Designing a nanobody against a YceI family protein

The target is a YceI family protein from Opitutaceae: MLAASEWVPLVVDRSESRIEVDVKATVGSFVGHLADYDLDVEVDPIEKRINSATLSFKFSDVETGEEKRDKHMHKWQETEKFPDVSFILRRLESTADGRYNASGQLAFHGQTQAIQFPVSVLQEGEEYLIEGEAVVDTQLFGLPIIRMFLALKVDPLVTVRMTVRGTVAEPK

The starting nanobody, numbered sequentially along its chain: QVQLQESGGGLVQAGGSLRLSCAVSGINISSFNNYWYRQAPGKQRELVAIIFYNGDTLYADSAKGRFTISRDNTKNTVYLQMDNLKPEDTAVYYCNAARNGSSYWGQGTQVTVSS

Modelled complex:
Amino acid sequence: MLAASEWVPLVVDRSESRIEVDVKATVGSFVGHLADYDLDVEVDPIEKRINSATLSFKFSDVETGEEKRDKHMHKWQETEKFPDVSFILRRLESTADGRYNASGQLAFHGQTQAIQFPVSVLQEGEEYLIEGEAVVDTQLFGLPIIRMFLALKVDPLVTVRMTVRGTVAEPK
Amino acid sequence: QVQLQESGGGLVQAGGSLRLSCAVSGINISSFNNYWYRQAPGKQRELVAIIFYNGDTLYADSAKGRFTISRDNTKNTVYLQMDNLKPEDTAVYYCNAARNGSSYWGQGTQVTVSS
């Protein structure tokens, strides 16, 4: 029977990690970069498995590199009313060696939805490289399709890409 | 010295309620994400609820609608209100405070729900 002290936190290397969102539109695409976030990952130090993962951030920390676009996104998302985005991993099911189907809950724009997405985990010694790609339908969170002019629109399905590199934390 | 101490567990009949407390010293709970986990004999530890440092909450499906996580920052204490308890809620309940590579666990409190 495993005790609570057998889970250890992963110390995330922010300089080697990134969370980005790819957005497509009728003419073109852009990338939002998550400038700041809190990510907590607990691993089993013996089995080298991810036992839990929690992500939280402010939507205002999603930056596209253009101030006017960022302001438009904040107005569209109603960031003053719903400033926070949170995700918690509920299940990580192996599909192949080092590959998983992650299931969890995403809270965004005042709505909570279950999401599933592929994740890969490469582990060597105390180092972990975790990569995931989630397609999120913004309409499921009560957000309208962004339209420009008569025929131009932003695809409500956005692709969130994450790369997380970290090492097992020393015991306290 | 960081310490998390659970209390409020015990034996309760199905349909009853319990309120678990996690008294924390050595850190400010408002700077951490605060979790409740549970573990039944022979099963894996599972998430019950989280209250993020910003105050947002999320619940496991088994807890949704029946359990409420909360905190009192002035008492440095995290709570889990458990209503409409079922025999399958029987487990040791653990609190955890974690953020950015720091993680602290309590020793657990037993909850037993009888028919």

All structures and outcomes here come from computation and remain unverified by experiment.

Problem: What does S103G do in the binder's CDR3?

Solution: The modelled interaction gets much weaker. Ser103 rests against target Pro9 and hydrogen-bonds to target Glu42. Glycine has no side chain for either job, and the candidate finds no reliable binding position.

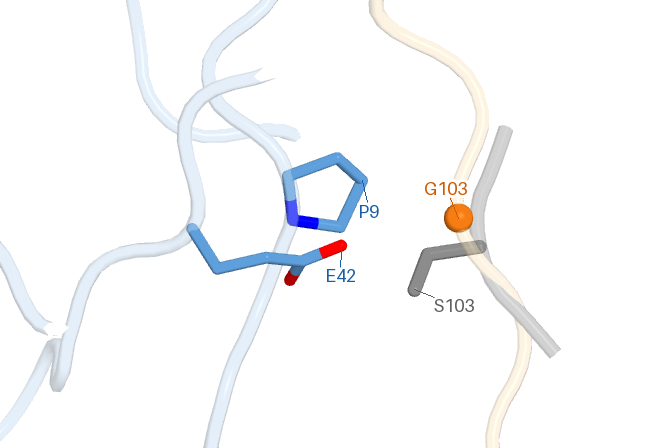
S103G near target Pro9 and Glu42, with the old side chain gray, the new residue orange and target residues blue. Throughout, dashed lines are the polar contacts of just the one model drawn; some don't hold up in repeat predictions, and the text doesn't count them.

Problem: How does Y104T fare next door?

Solution: Predicted binding is essentially unchanged, so the incumbent stays. Binder Tyr104 lies against target Lys172, while threonine makes no lasting contact. That contact with the target's last residue seems dispensable.

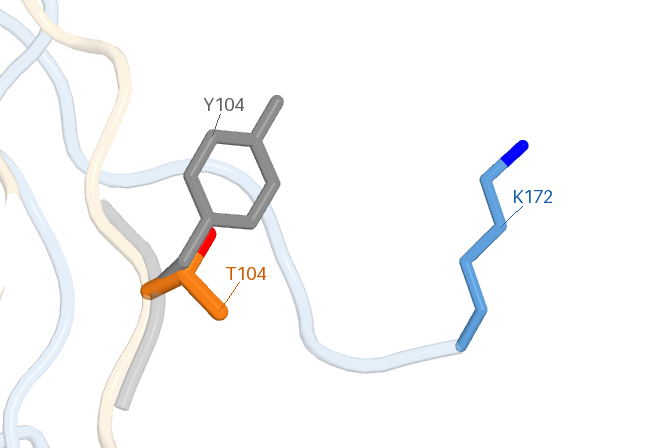
Y104T beside target Lys172.

Problem: What happens with S103R?

Solution: This candidate is expected to be a far weaker binder, with no dependable pose. Arginine could in principle pair with target Glu42, but like glycine it cannot replace serine, suggesting that the spot beside target Pro9 suits a small hydrogen-bonding group.

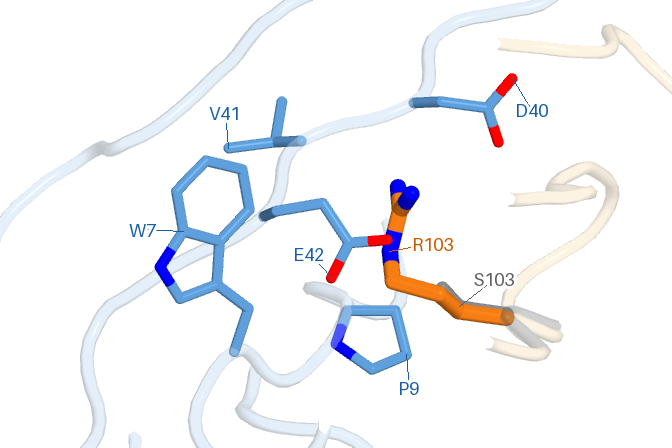
S103R overlaid on the earlier pose, near target Trp7, Pro9 and Glu42.

Problem: What is the effect of R99P in CDR3?

Solution: It is computed to be highly unfavorable, leaving the placement uncertain. Binder Arg99 forms a salt bridge with target Asp38 and a backbone hydrogen bond to target Asp40. Proline removes both the charge and the backbone NH, and may also distort the loop.

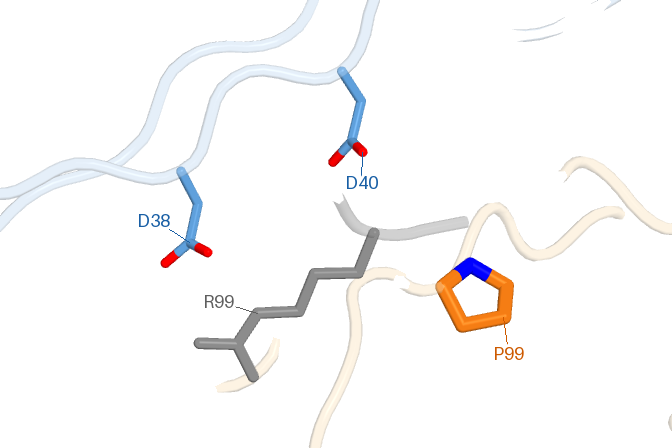
R99P overlaid on the earlier pose, beside target Asp38 and Asp40.

Problem: How does Y35D play out in CDR1?

Solution: The modelled interaction weakens sharply, and no convincing pose emerges. Binder Tyr35 packs against and hydrogen-bonds to target Thr54. Aspartate probably lacks the reach, and it brings negative charge toward an acidic surface.

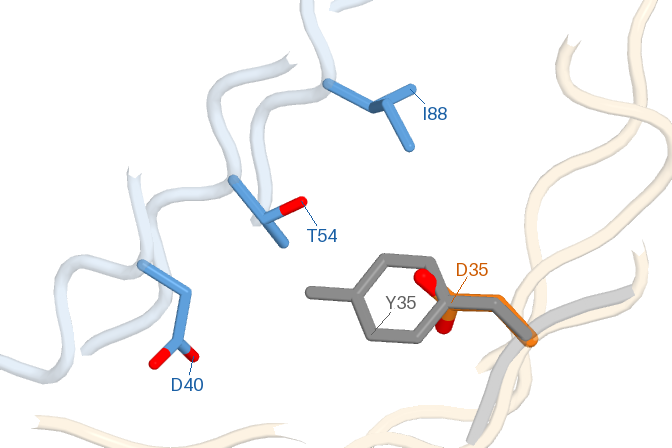
Y35D overlaid on the earlier pose, near target Asp40, Thr54 and Ile88.

Problem: What comes of N54I in CDR2?

Solution: The modelled interaction gets stronger, making this candidate the incumbent. Binder Asn54 hydrogen-bonds to target Asp84, whereas isoleucine packs against it. Nonpolar bulk may suit this spot better, though other contacts also move: target Asp38 trades a hydrogen bond with binder Tyr53 for one with binder Asn33.

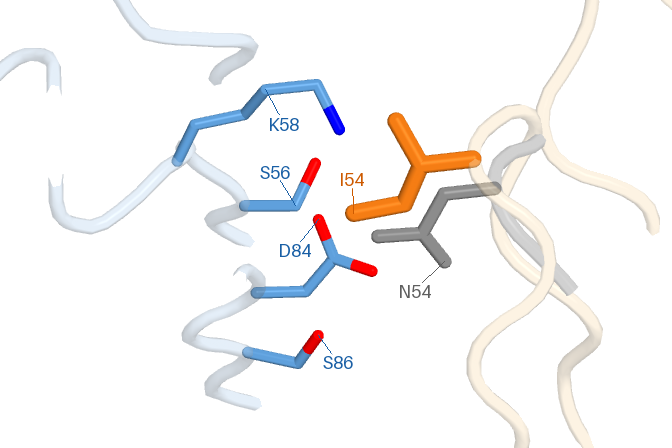
N54I among target Ser56, Lys58, Asp84 and Ser86.

Problem: With Ile54 in place, what does D56K do?

Solution: A much weaker binder is expected. The binder's CDR2 Asp56 sits near the like-charged target Asp84 but hydrogen-bonds to target Ser86. Lysine loses that bond and forms no salt bridge, only grazing target Ser86, Ala107 and Thr112. Removing an apparent repulsion is not enough.

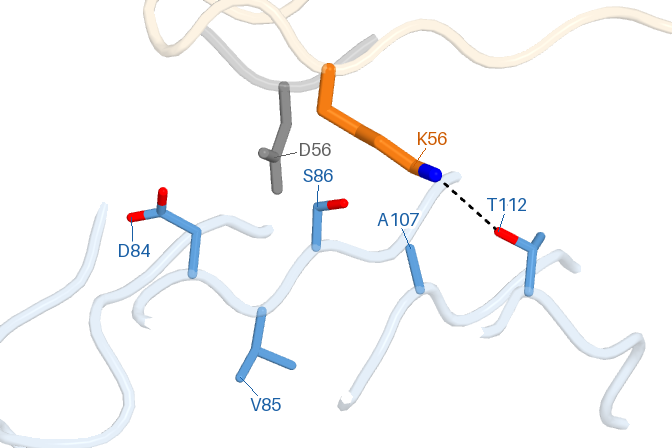
D56K near target Asp84, Ser86, Ala107 and Thr112.

Problem: And D56Y?

Solution: The substitution is computed to be strongly unfavorable. Tyrosine packs against target Ala107 and hydrogen-bonds to target Thr112, but gives up aspartate's bond to target Ser86, while binder Ile50 loses its packing on target Thr54. The position may prefer a short side chain.

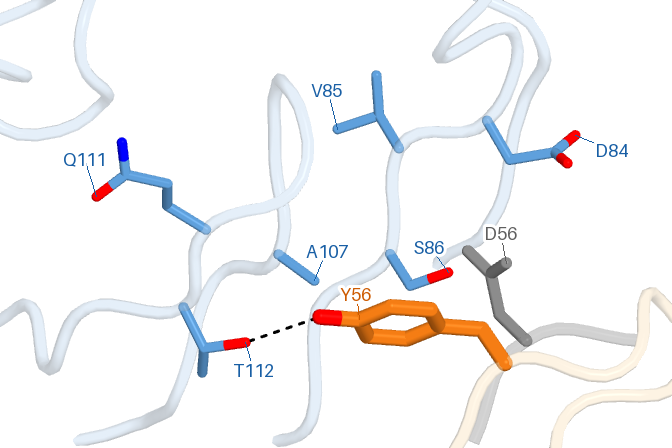
D56Y near target Ser86, Ala107 and Thr112.

Problem: What does L58Y change in CDR2?

Solution: The candidate is expected to be a stronger binder and becomes the incumbent. Tyrosine keeps leucine's contact with target Ile88 and extends to target Gln105, so the broader ring plausibly covers this patch better. Binder Phe52 also gains packing on target Ile88 as binder Leu47 loses it, and binder Tyr37 gains a hydrogen bond to target Ser52.

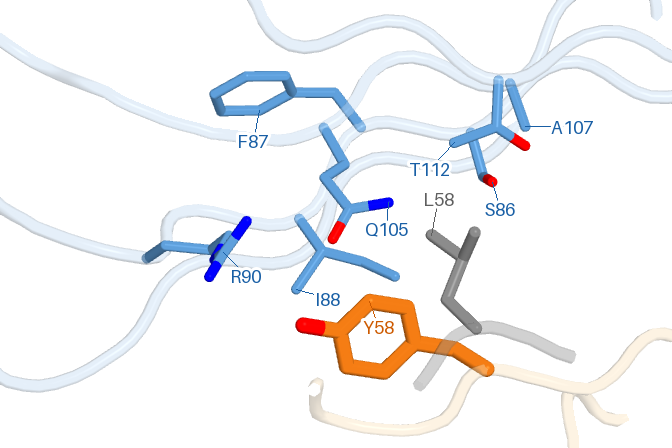
L58Y beside target Ile88, Arg90 and Gln105.

Problem: On the design carrying Ile54 and Tyr58, how does N96K fare in CDR3?

Solution: The modelled interaction gets weaker. Binder Asn96 only brushes target Glu42, while lysine packs against it and forms a salt bridge. However, binder Tyr35 stops packing on target Asp40 and binder Tyr37 loses its bond to target Ser52. The longer side chain may unsettle its neighbors.

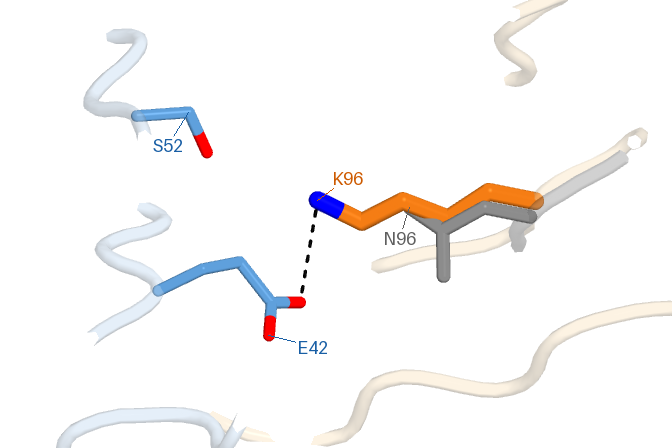
N96K near target Glu42 and Ser52.

Problem: What follows from N33L in CDR1?

Solution: Predicted binding falls steeply, with no trustworthy pose. Binder Asn33 hydrogen-bonds to target Asp40. Leucine is similar in size but cannot make that bond, and would probably leave the carboxylate facing a greasy group.

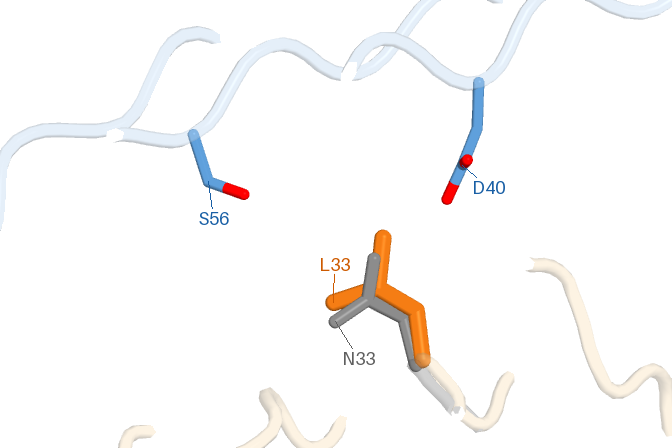
N33L overlaid on the earlier pose, near target Asp40 and Ser56.

Problem: What about N96R?

Solution: It is computed to be very unfavorable. Like lysine, arginine forms the salt bridge with target Glu42 that asparagine lacks. Binder Tyr37 again loses its bond to target Ser52, and binder Tyr35 now loses packing on both target Asp40 and Thr54. The new charge pair apparently costs more than it returns.

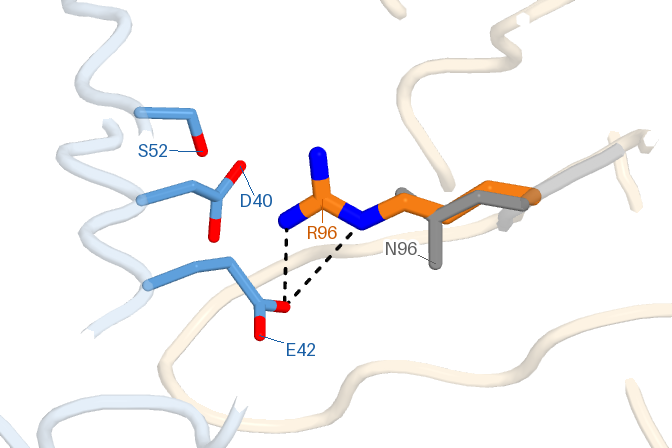
N96R near target Asp40, Glu42 and Ser52.

Problem: What does Y53L do in CDR2?

Solution: The modelled interaction holds about level, and the incumbent remains. Binder Tyr53 by now makes only glancing contact with target Asp38, as does leucine, so the ring seems to contribute little.

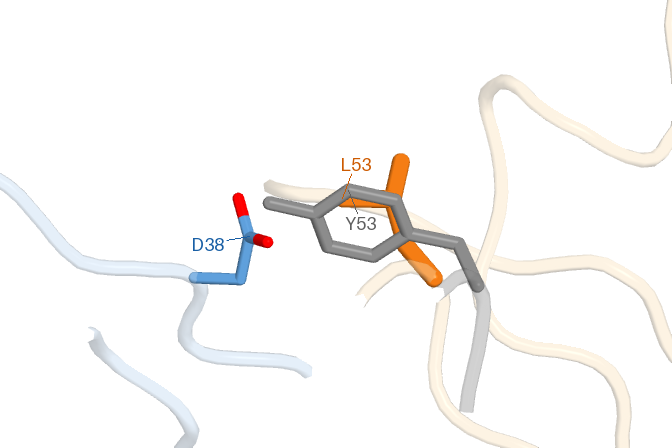
Y53L beside target Asp38.

Problem: How does Y35Q compare with the incumbent?

Solution: A weaker binder is expected. Binder Tyr35 now packs against and hydrogen-bonds to both target Asp40 and Thr54, while glutamine holds no stable contact. Together with the aspartate result, this suggests that polarity cannot stand in for the ring and its hydroxyl.

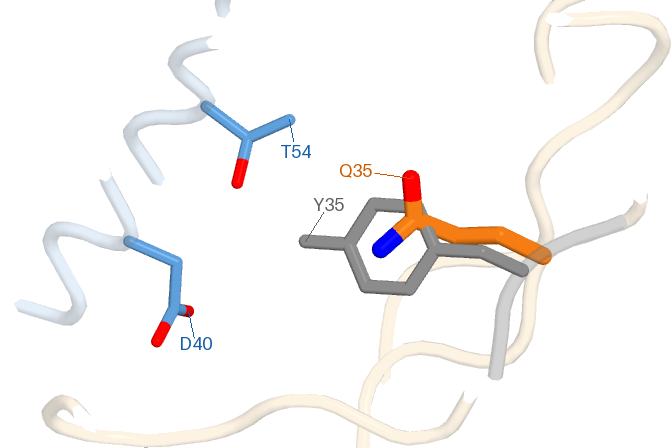
Y35Q near target Asp40 and Thr54.

Problem: What is the result of N100F in CDR3?

Solution: The modelled interaction gets far weaker. Binder Asn100 hydrogen-bonds to target Arg14, Asp38 and the backbone of Leu39, and its own backbone bonds to target Asp40. Phenylalanine merely skims this region and the pose moves, probably because its bulky ring cannot join the polar network.

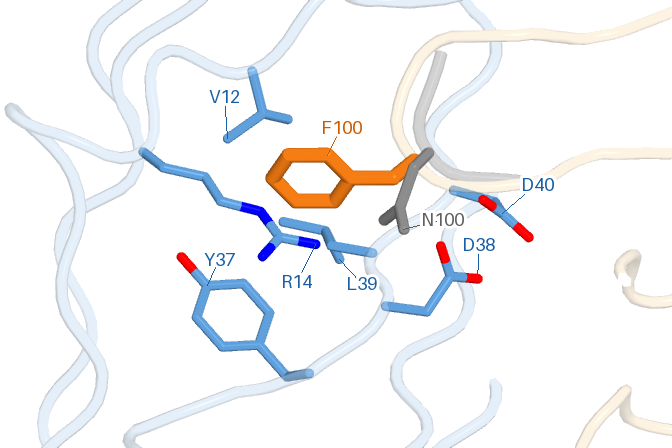
N100F among target Arg14, Tyr37, Asp38, Leu39 and Asp40.

Problem: What does D56Y do now that binder Tyr58 is present?

Solution: The substitution is again computed to be unfavorable, though less severely. Tyrosine packs against target Asp84 and Ser86, removing the like-charge pairing with Asp84. Binder Asp56 has no bond to Ser86 to lose this time, so the contacts do not explain the decline.

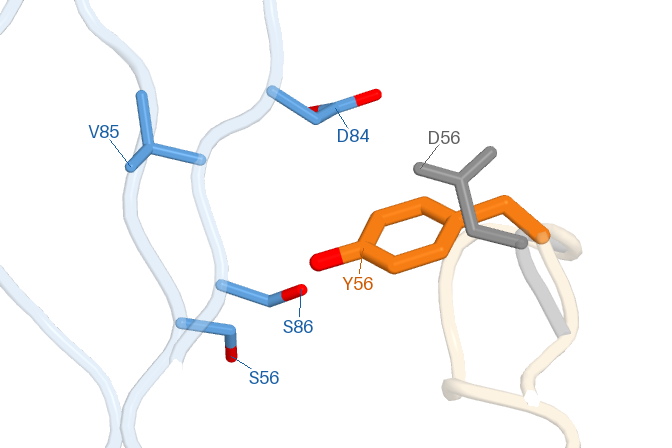
D56Y near target Asp84 and Ser86.

Problem: How does A98L fare in CDR3?

Solution: The candidate is expected to be a weaker binder. Binder Ala98 scarcely reaches target Asp40, whereas leucine presses against target Asp40 and Glu42. Binder Tyr35 loses its hydrogen bond to that aspartate and its packing on both target Asp40 and Thr54, suggesting that leucine crowds out a better partner.

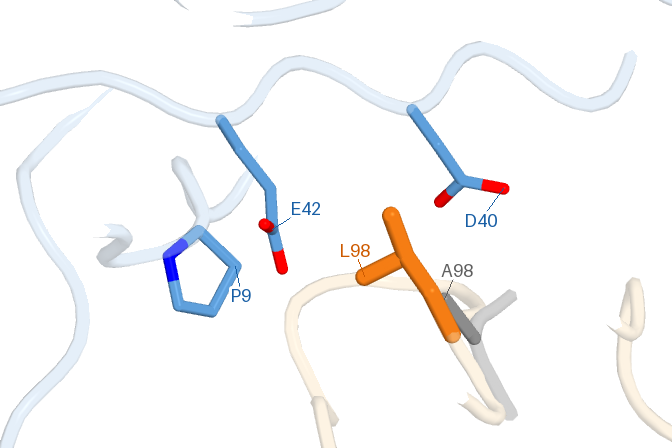
A98L near target Pro9, Asp40 and Glu42.

Problem: What does Y53R do?

Solution: The modelled interaction gets stronger, and this candidate becomes the incumbent. Where tyrosine and leucine only graze target Asp38, arginine forms a salt bridge, the likely source of the gain. Binder Ile54 adds packing on target Ser56 and Phe57, although binder Asn100 loses its bonds to target Arg14 and Asp38.

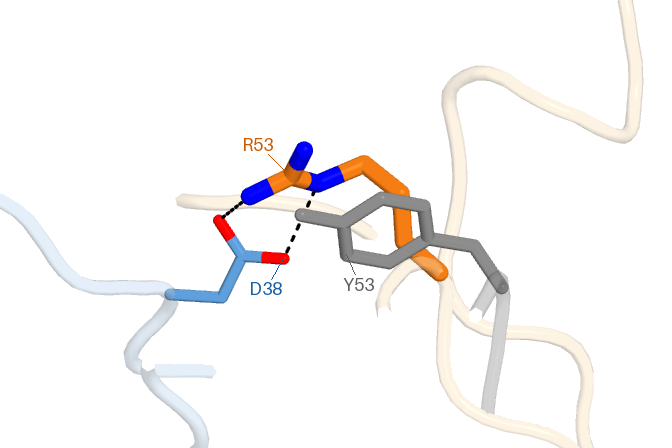
Y53R beside target Asp38.

The best design combines Y53R, N54I and L58Y, all in CDR2. It has a confidently modelled interface and is predicted to bind far more strongly than the starting nanobody: QVQLQESGGGLVQAGGSLRLSCAVSGINISSFNNYWYRQAPGKQRELVAIIFRIGDTYYADSAKGRFTISRDNTKNTVYLQMDNLKPEDTAVYYCNAARNGSSYWGQGTQVTVSS

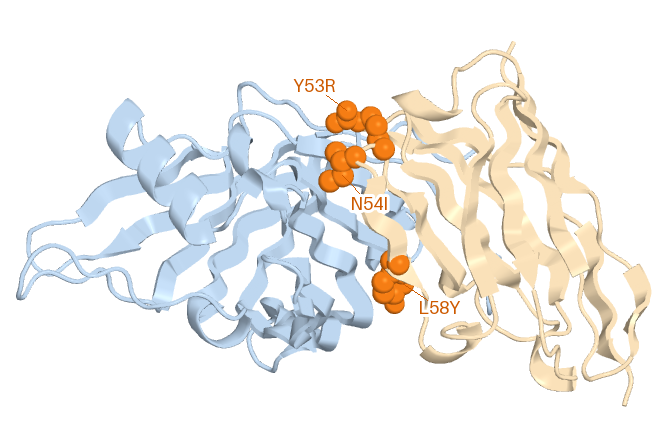
The final complex, with the target pale blue, the binder pale orange and the substituted side chains as orange spheres.

Against the target's acidic Asp38, Asp40 and Glu42, the predictions favor well-placed positive charges and hydrogen bonds. Binder Arg53 and Arg99 pair with target Asp38, and binder Asn33 bonds to target Asp38 and Asp40. Binder Tyr35 spans target Asp40 and Thr54, binder Asn100 bonds to the backbone of target Tyr37 and Leu39, and the small binder Ser103 fits by target Pro9 and Glu42.

Elsewhere they favor nonpolar and aromatic packing. Binder Ile50, Phe52 and Tyr58 cover target Ile88, while binder Ile54 lies against target Ser56, Phe57, Lys58 and Asp84. Target Arg90 takes a hydrogen bond from binder Tyr58 and a salt bridge from binder Asp61. The framework's Tyr37, Arg45 and Trp105, none of them varied here, pack against target Trp7.

The predictions argue against nonpolar replacements for binder Asn33, Arg99 or Asn100, against giving up binder Tyr35 or Ser103, and against long side chains at binder positions 56, 96 and 98. Position 104 appears tolerant. A new contact, even a salt bridge, may not pay if it disturbs the contacts of binder Tyr35.